Mutating an antibody Fv against a DUF732 protein

The binder covers a mostly helical surface of a DUF732 domain-containing protein from Mycobacteriaceae. On one side, a helix runs into a loop bearing an aspartate and a proline. Beside it, a glutamate leads into a helix lined with glutamines and basic residues.

Target sequence: MFSRLTTASAIVAAALGSTLALSTGTATASPAQDEQFANILTQLDIPHESPEQAATLGNHICRLLAENGAAGPNPVPVVRGVVTTLTNGGLEKGQAVQVMRASAAIYCPQFGSVMGR

Starting antibody Fv: VH: QVQLTESGPGLVAPSQSLSITCTVSGFSLTSYAVHWVRQPPGKGLEWLVVIWWSGKTSYNSALKSRLSISKDNSKSQVFLKMNSLQTDDTAMYYCARRNNMDYWGQGTTLTVSS VL: DIELTQSPATLSVTPGDSVSLSCRASQSVFEIFHWYQQKSHESPRLLIKYGSYPQSGIPSRFSGSGSGTDFTLSINSVETEDFGMYFCQQSLFTPFTFGGGTKLEIK

Computed backbone of the complex, before any changes:
Amino acid sequence: MFSRLTTASAIVAAALGSTLALSTGTATASPAQDEQFANILTQLDIPHESPEQAATLGNHICRLLAENGAAGPNPVPVVRGVVTTLTNGGLEKGQAVQVMRASAAIYCPQFGSVMGR
Amino acid sequence: QVQLTESGPGLVAPSQSLSITCTVSGFSLTSYAVHWVRQPPGKGLEWLVVIWWSGKTSYNSALKSRLSISKDNSKSQVFLKMNSLQTDDTAMYYCARRNNMDYWGQGTTLTVSS
Amino acid sequence: DIELTQSPATLSVTPGDSVSLSCRASQSVFEIFHWYQQKSHESPRLLIKYGSYPQSGIPSRFSGSGSGTDFTLSINSVETEDFGMYFCQQSLFTPFTFGGGTKLEIK
Repeated sequence: MFSRLTTASAIVAAALGSTLALSTGTATASPAQDEQFANILTQLDIPHESPEQAATLGNHICRLLAENGAAGPNPVPVVRGVVTTLTNGGLEKGQAVQVMRASAAIYCPQFGSVMGR
Repeated sequence: QVQLTESGPGLVAPSQSLSITCTVSGFSLTSYAVHWVRQPPGKGLEWLVVIWWSGKTSYNSALKSRLSISKDNSKSQVFLKMNSLQTDDTAMYYCARRNNMDYWGQGTTLTVSS
Repeated sequence: DIELTQSPATLSVTPGDSVSLSCRASQSVFEIFHWYQQKSHESPRLLIKYGSYPQSGIPSRFSGSGSGTDFTLSINSVETEDFGMYFCQQSLFTPFTFGGGTKLEIK
């Protein structure tokens, strides 16, 4: 049997794809969602100490999106600004983009549609 | 400067066990994952195993019964053990840093021959 | 396991040509996908990470594109030092997997 990280990573990647119908009702923070997010961080090479600590990053990203107006009429500068904040904090740009998308999918799905490529 | 260096026995007989060491410098094993990847002569790359900063591991399913990985964070060393060696385990063995493998060692050759 | 299929197996080109190398994943890996170069008797070198982001120090003639299942490495105006093997890799699902490689060789 492979490690739980391997299995959880595959499930979370599938959940990101299969929960793409995401709606406002899937944003509930739960221990299972925190573990899923932590496993995504592992696959993105983003060090973390626990699912709970990982979740603080995800919720912080969602707060940045909300407070800077990602729901407003011009979300592109907001999304780019969040990526810049994450890269200033030490992430590579690819890591930052992917963790922002994962944060939205798990913790603030209302912003999923504004995650450009 | 980031550096990884593999060391191993070079030549072993079938059915024996292999131990290879990856010694790292320029980064901490508490902050970065390390992978083992092998390449048979003239062939492609095969991912074997990872050990993450936390000590969690994941293995290539085809080889899991014969592989183990461990590390000593204070010595900056990662250890690969492979049991029940066969001649088709002959390859170059590399260690690499991170999931996107941004730094590689020079590799160490293992030859399994009777 | 995620199977990565690289094509073509071999590209024979003259220096100065522009080329594209293809890699297809058996299921979506989003952009968690990387390209490596391996010259004869050397270790692999990371070229492009996360589909399209060059590693530090990589010449600008190398670029990556694609997402999901279809990925392309482009080399604009191939130079003599570019000949060798190119591998793709996904790092979303363990076991992590590599493509079988594309050999870029002089015509």

Numbering runs sequentially along each chain rather than following an antibody scheme. All structures and binding outcomes here are computed, and none has been measured.

Round 1 changes heavy-chain N to G at position 100, in CDR-H3, where the asparagine hydrogen-bonds to target E92. The mutation is predicted to be very harmful, and no reliable complex emerges. Glycine removes the side chain and may also loosen a loop at the centre of the interface. The starting design stays.

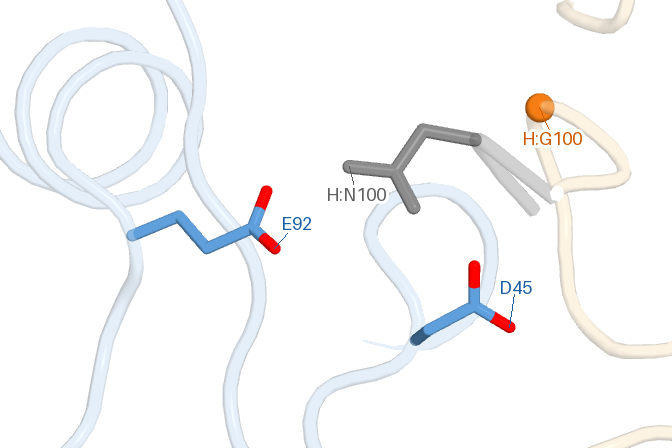
Heavy-chain N to G at position 100 near target D45 and E92, with the old side chain gray, the new one orange and target residues blue. In every panel, a dashed line is a polar contact in that particular model; the text follows the consensus of the predictions, so the two can differ.

Round 2 tries light-chain E to N at position 31. This CDR-L1 glutamate hydrogen-bonds to target Q98 and forms a salt bridge with target R101. Predicted binding diminishes sharply, and the mutation is dropped. The antibody cannot be placed with confidence, plausibly because asparagine lacks both the charge and the reach of glutamate.

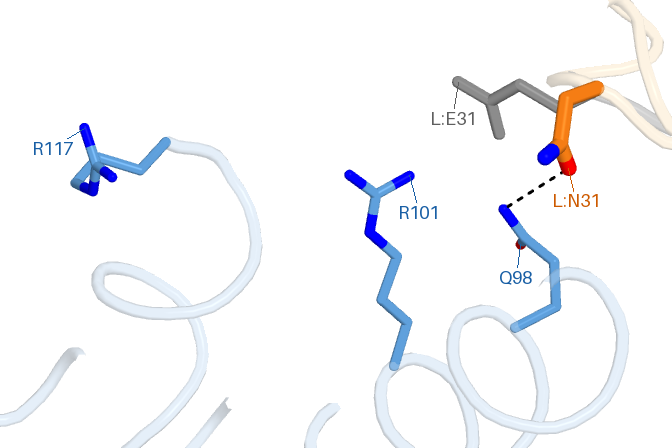
Light-chain E to N at position 31, with target Q98, R101 and R117.

Round 3 pairs heavy-chain W to R at position 53 with S to A at position 58, both in CDR-H2. The tryptophan lies against target T42, D45, I46 and P47, while the serine has no lasting contact. The pair is predicted to be harmful and is discarded. The arginine keeps only target P47, and the alanine stays out of contact. Losing the broad ring is the likelier cause, though neither mutation is tested alone.

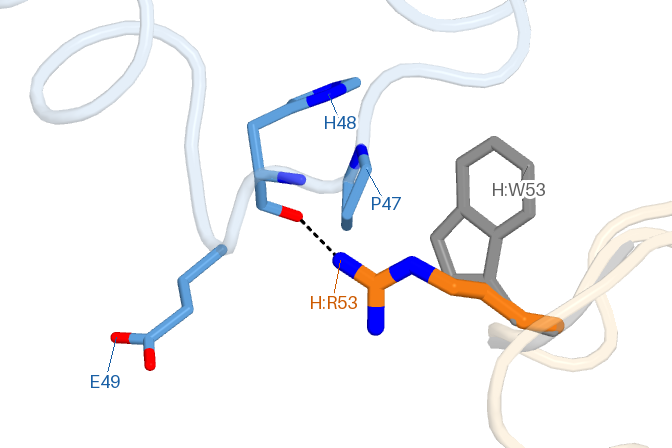
Heavy-chain W to R at position 53 near target P47, H48 and E49, with the old binder laid onto the new pose.

In round 4 the mutation is light-chain Y to L at position 50, in CDR-L2. The tyrosine hydrogen-bonds to the backbone of target L44 and rests on target G94 and Q95. The change is predicted to diminish binding and is not kept. Leucine reaches only target G94, and the antibody shifts. Heavy-chain W53 gains target H48 and heavy-chain N100 makes a backbone hydrogen bond to target D45, but light-chain I32 and K49 lose their packing against target L44 and E92, respectively. The tyrosine's ring and hydroxyl probably help seat the light chain.

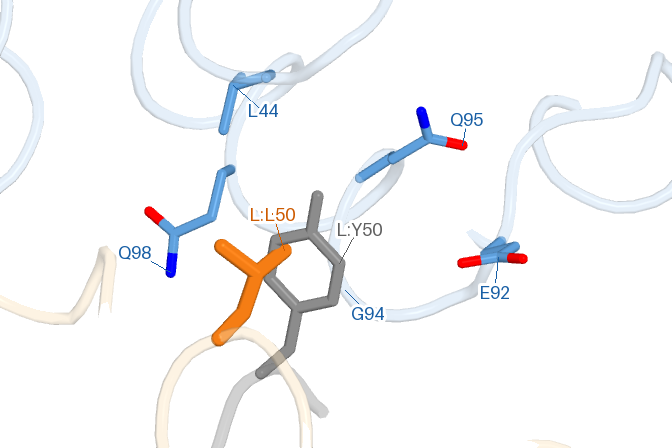
Light-chain Y to L at position 50, with target L44, E92, G94, Q95 and Q98.

Round 5 takes heavy-chain A to E at position 33, a CDR-H1 residue that just grazes target D45. This is predicted to be strongly harmful, so alanine stays. No convincing complex forms, perhaps because a larger, negative side chain both crowds and repels the aspartate.

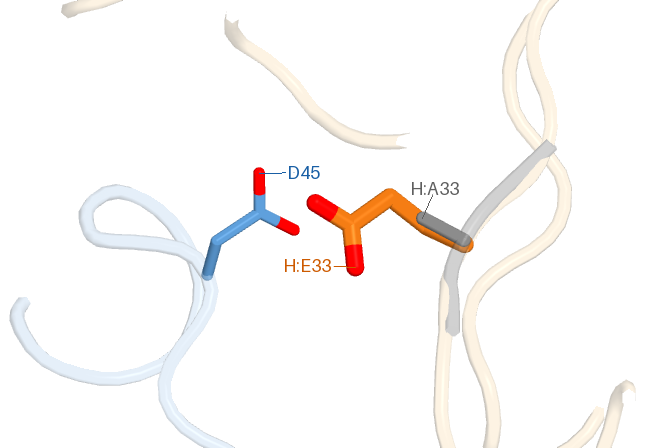
Heavy-chain A to E at position 33 beside target D45, with the variant laid onto the earlier pose.

Round 6 combines heavy-chain S to M at position 58 with R to L at position 98. The serine makes no stable contact, whereas the CDR-H3 arginine forms salt bridges with target D45 and E92 and hydrogen-bonds to target Q95. Together the mutations are predicted to diminish binding greatly, and both are dropped. The binding mode becomes uncertain. Leucine cannot replace those polar interactions, which is the natural explanation, although the methionine may contribute.

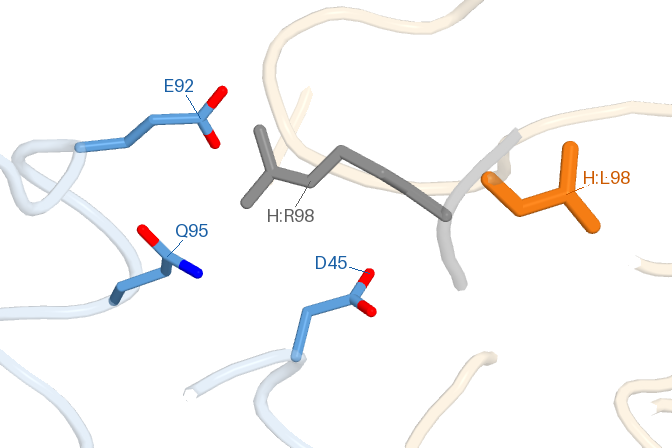
Heavy-chain R to L at position 98, overlaid on the earlier pose with target D45, E92 and Q95.

Round 7 changes light-chain S to M at position 91, in CDR-L3, where the serine brushes target Q43. The prediction is again severely harmful, with no dependable placement of the antibody. So slight a contact explains little, though there may be no room for methionine. The starting design remains the best design so far.

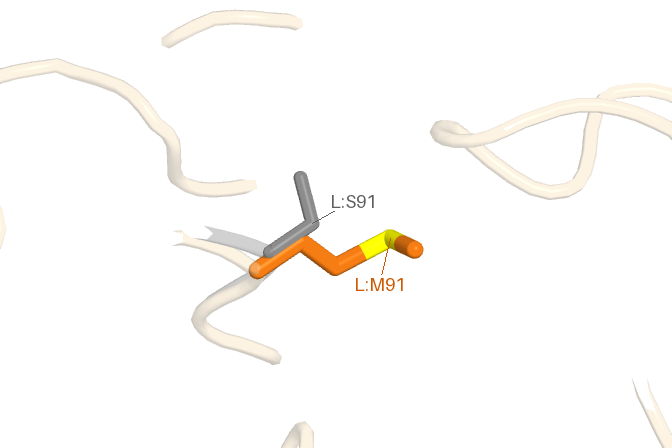
Light-chain S to M at position 91, overlaid on the earlier pose, with no target residue close enough to draw.

Round 8 tries light-chain F to L at position 96, where the CDR-L3 ring presses against target Q43. The mutation is predicted to boost binding and is carried forward. Leucine only skims that glutamine, but light-chain S91 now makes a backbone hydrogen bond to it, and light-chain Y50 gains packing against target Q98. The smaller side chain may let its neighbours settle closer.

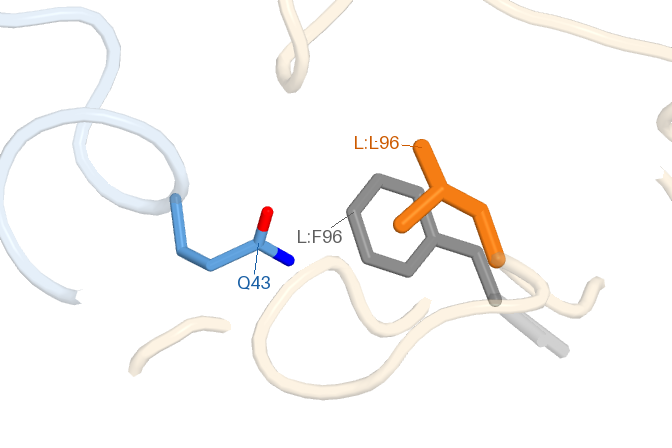
Light-chain F to L at position 96, beside target Q43.

Round 9 brings heavy-chain S to M at position 31 and light-chain F to V at position 30. The serine hardly reaches target P47, and the phenylalanine lies against target A13 and L16. Predicted to be helpful, the pair joins the best design so far. Methionine now packs against target P47, valine lightly touches target Q98, and light-chain F93 loses its contact with target S9. Better nonpolar cover of the proline could explain the gain, but the credit cannot be divided.

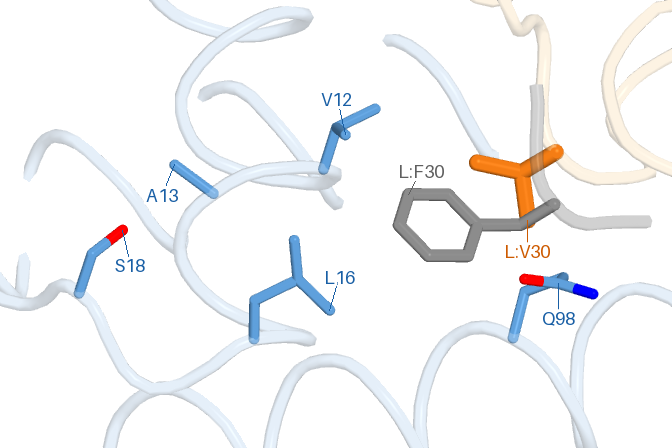
Light-chain F to V at position 30, with target V12, A13, L16, S18 and Q98.

Round 10 changes light-chain Y to H at position 50 and Y to Q at position 53. The first tyrosine bonds to the target L44 backbone and covers target G94, Q95 and Q98, and the second rests on target K93 and G94. Binding is predicted to diminish steeply, so both tyrosines stay. No trustworthy pose results. As with leucine earlier, histidine probably cannot match tyrosine's reach, though the glutamine may do damage too.

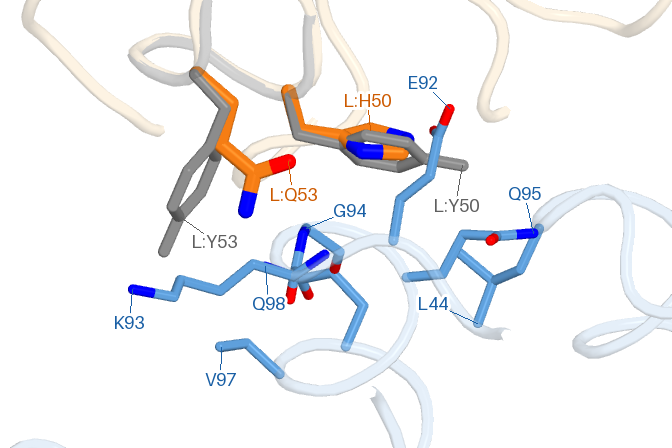
Light-chain Y to H at position 50 and Y to Q at position 53, overlaid on the earlier pose near target L44, K93, G94, Q95 and Q98.

In round 11, light-chain F goes to Y at position 93, which has only a glancing contact with target Q43. The mutation is predicted to be harmless but no improvement, and it is not kept. The tyrosine packs against target A10, a contact that apparently adds little.

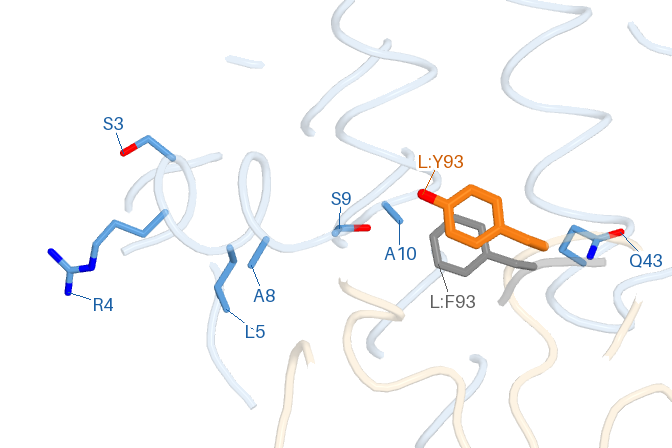
Light-chain F to Y at position 93, with target residues including S9, A10 and Q43.

Round 12 pairs heavy-chain N to K at position 100 with light-chain E to D at position 31. The asparagine by now only grazes target D45 and E92, while the glutamate still engages target Q98 and R101. The pair is predicted to be very harmful and is discarded. Yet aspartate keeps the glutamate's interactions, and lysine adds a salt bridge to target E92 and a backbone hydrogen bond to target D45. Light-chain S91 does lose its backbone bond to target Q43, but the contacts do not explain so large a drop or show which mutation causes it.

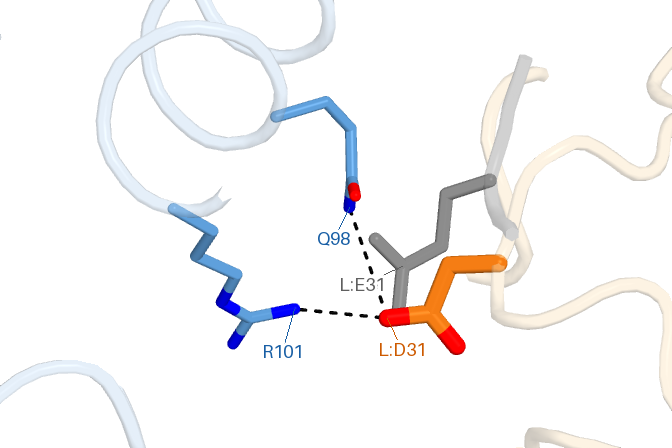
Light-chain E to D at position 31, with target Q98 and R101.

Round 13 changes light-chain L to N at position 92, a CDR-L3 residue making a backbone hydrogen bond to target Q43. This is predicted to boost binding, giving a new best design so far. The asparagine scarcely contacts that glutamine, so the contacts leave the gain unexplained.

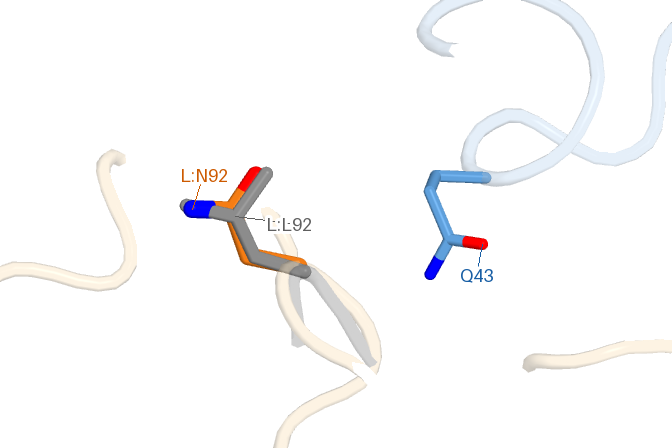
Light-chain L to N at position 92 near target Q43, with the old binder laid onto the new pose.

Round 14 tries light-chain Q to E at position 55, a CDR-L2 site with no persistent target contact. Predicted binding is essentially unchanged, and glutamine stays. The glutamate sits near the like charge of target E92, apparently at little cost.

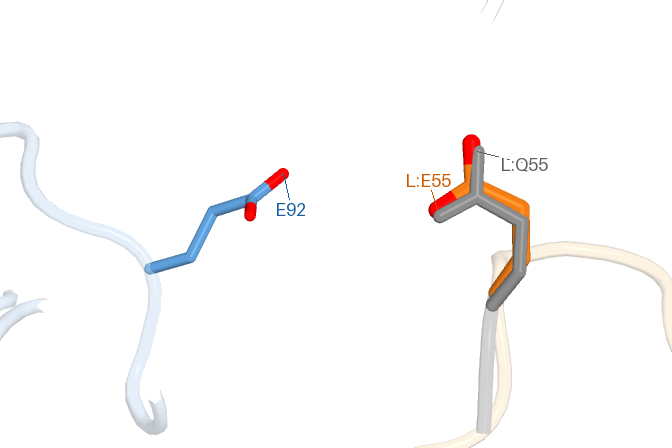
Light-chain Q to E at position 55, near target E92.

Round 15 takes heavy-chain G to E at position 26, in CDR-H1, where glycine has no regular contact with the target. The mutation is predicted to be harmless, without benefit, and is left out. Glutamate finds no partner either, which probably accounts for the lack of effect.

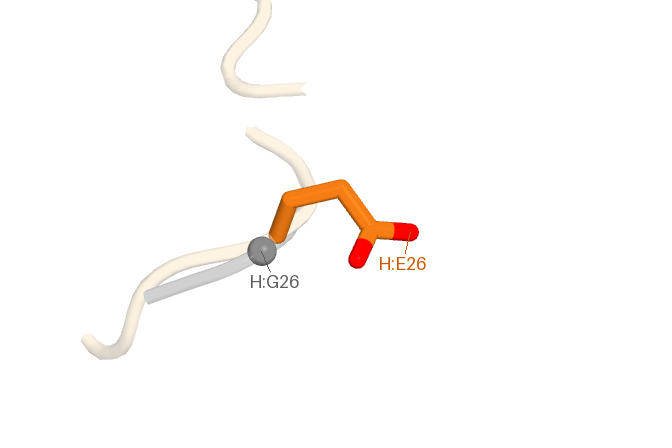
Heavy-chain G to E at position 26, with no target residue close enough to draw.

The best design overall comes from round 13 and is predicted to bind far better than the start, with a confidently modelled interface. It carries heavy-chain S to M at position 31, plus light-chain F to V at position 30, L to N at position 92 and F to L at position 96.

Final design: VH: QVQLTESGPGLVAPSQSLSITCTVSGFSLTMYAVHWVRQPPGKGLEWLVVIWWSGKTSYNSALKSRLSISKDNSKSQVFLKMNSLQTDDTAMYYCARRNNMDYWGQGTTLTVSS VL: DIELTQSPATLSVTPGDSVSLSCRASQSVVEIFHWYQQKSHESPRLLIKYGSYPQSGIPSRFSGSGSGTDFTLSINSVETEDFGMYFCQQSNFTPLTFGGGTKLEIK

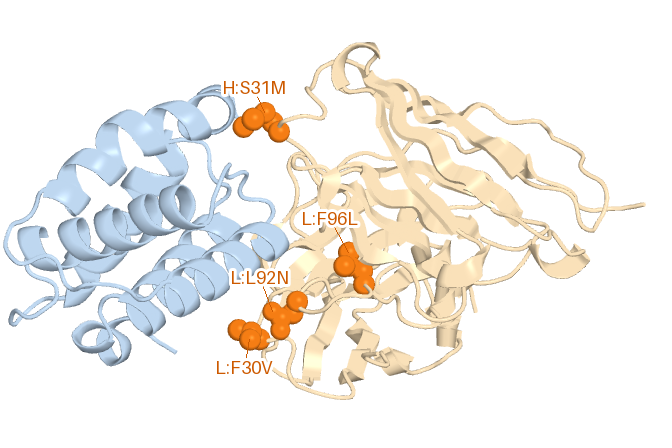
The final complex, with the target pale blue, the binder pale orange and side chains that differ from the start as orange spheres.

For this target, the predictions favor broad aromatic packing alongside well-placed charges. Heavy-chain W52 and W53 cover target T42 and the following loop, with nonpolar heavy-chain M31 against target P47 and T6. Heavy-chain N99 hydrogen-bonds to the target backbone at T42 and Q43, and light-chain Y50 and Y53 cover the helix around target G94. Positive heavy-chain R98 and light-chain K49 meet target E92, while negative light-chain E31 meets target Q98 and R101.

Near target Q43, the predictions prefer modest light-chain side chains: serine at 91, asparagine at 92 and leucine at 96. They favor keeping asparagine at heavy-chain 100, and they argue against glutamate at heavy-chain 33, bulk at light-chain 91, and removing the ring at light-chain 50 or the charge at light-chain 31. Added contacts, even a salt bridge, do not by themselves ensure better predicted binding.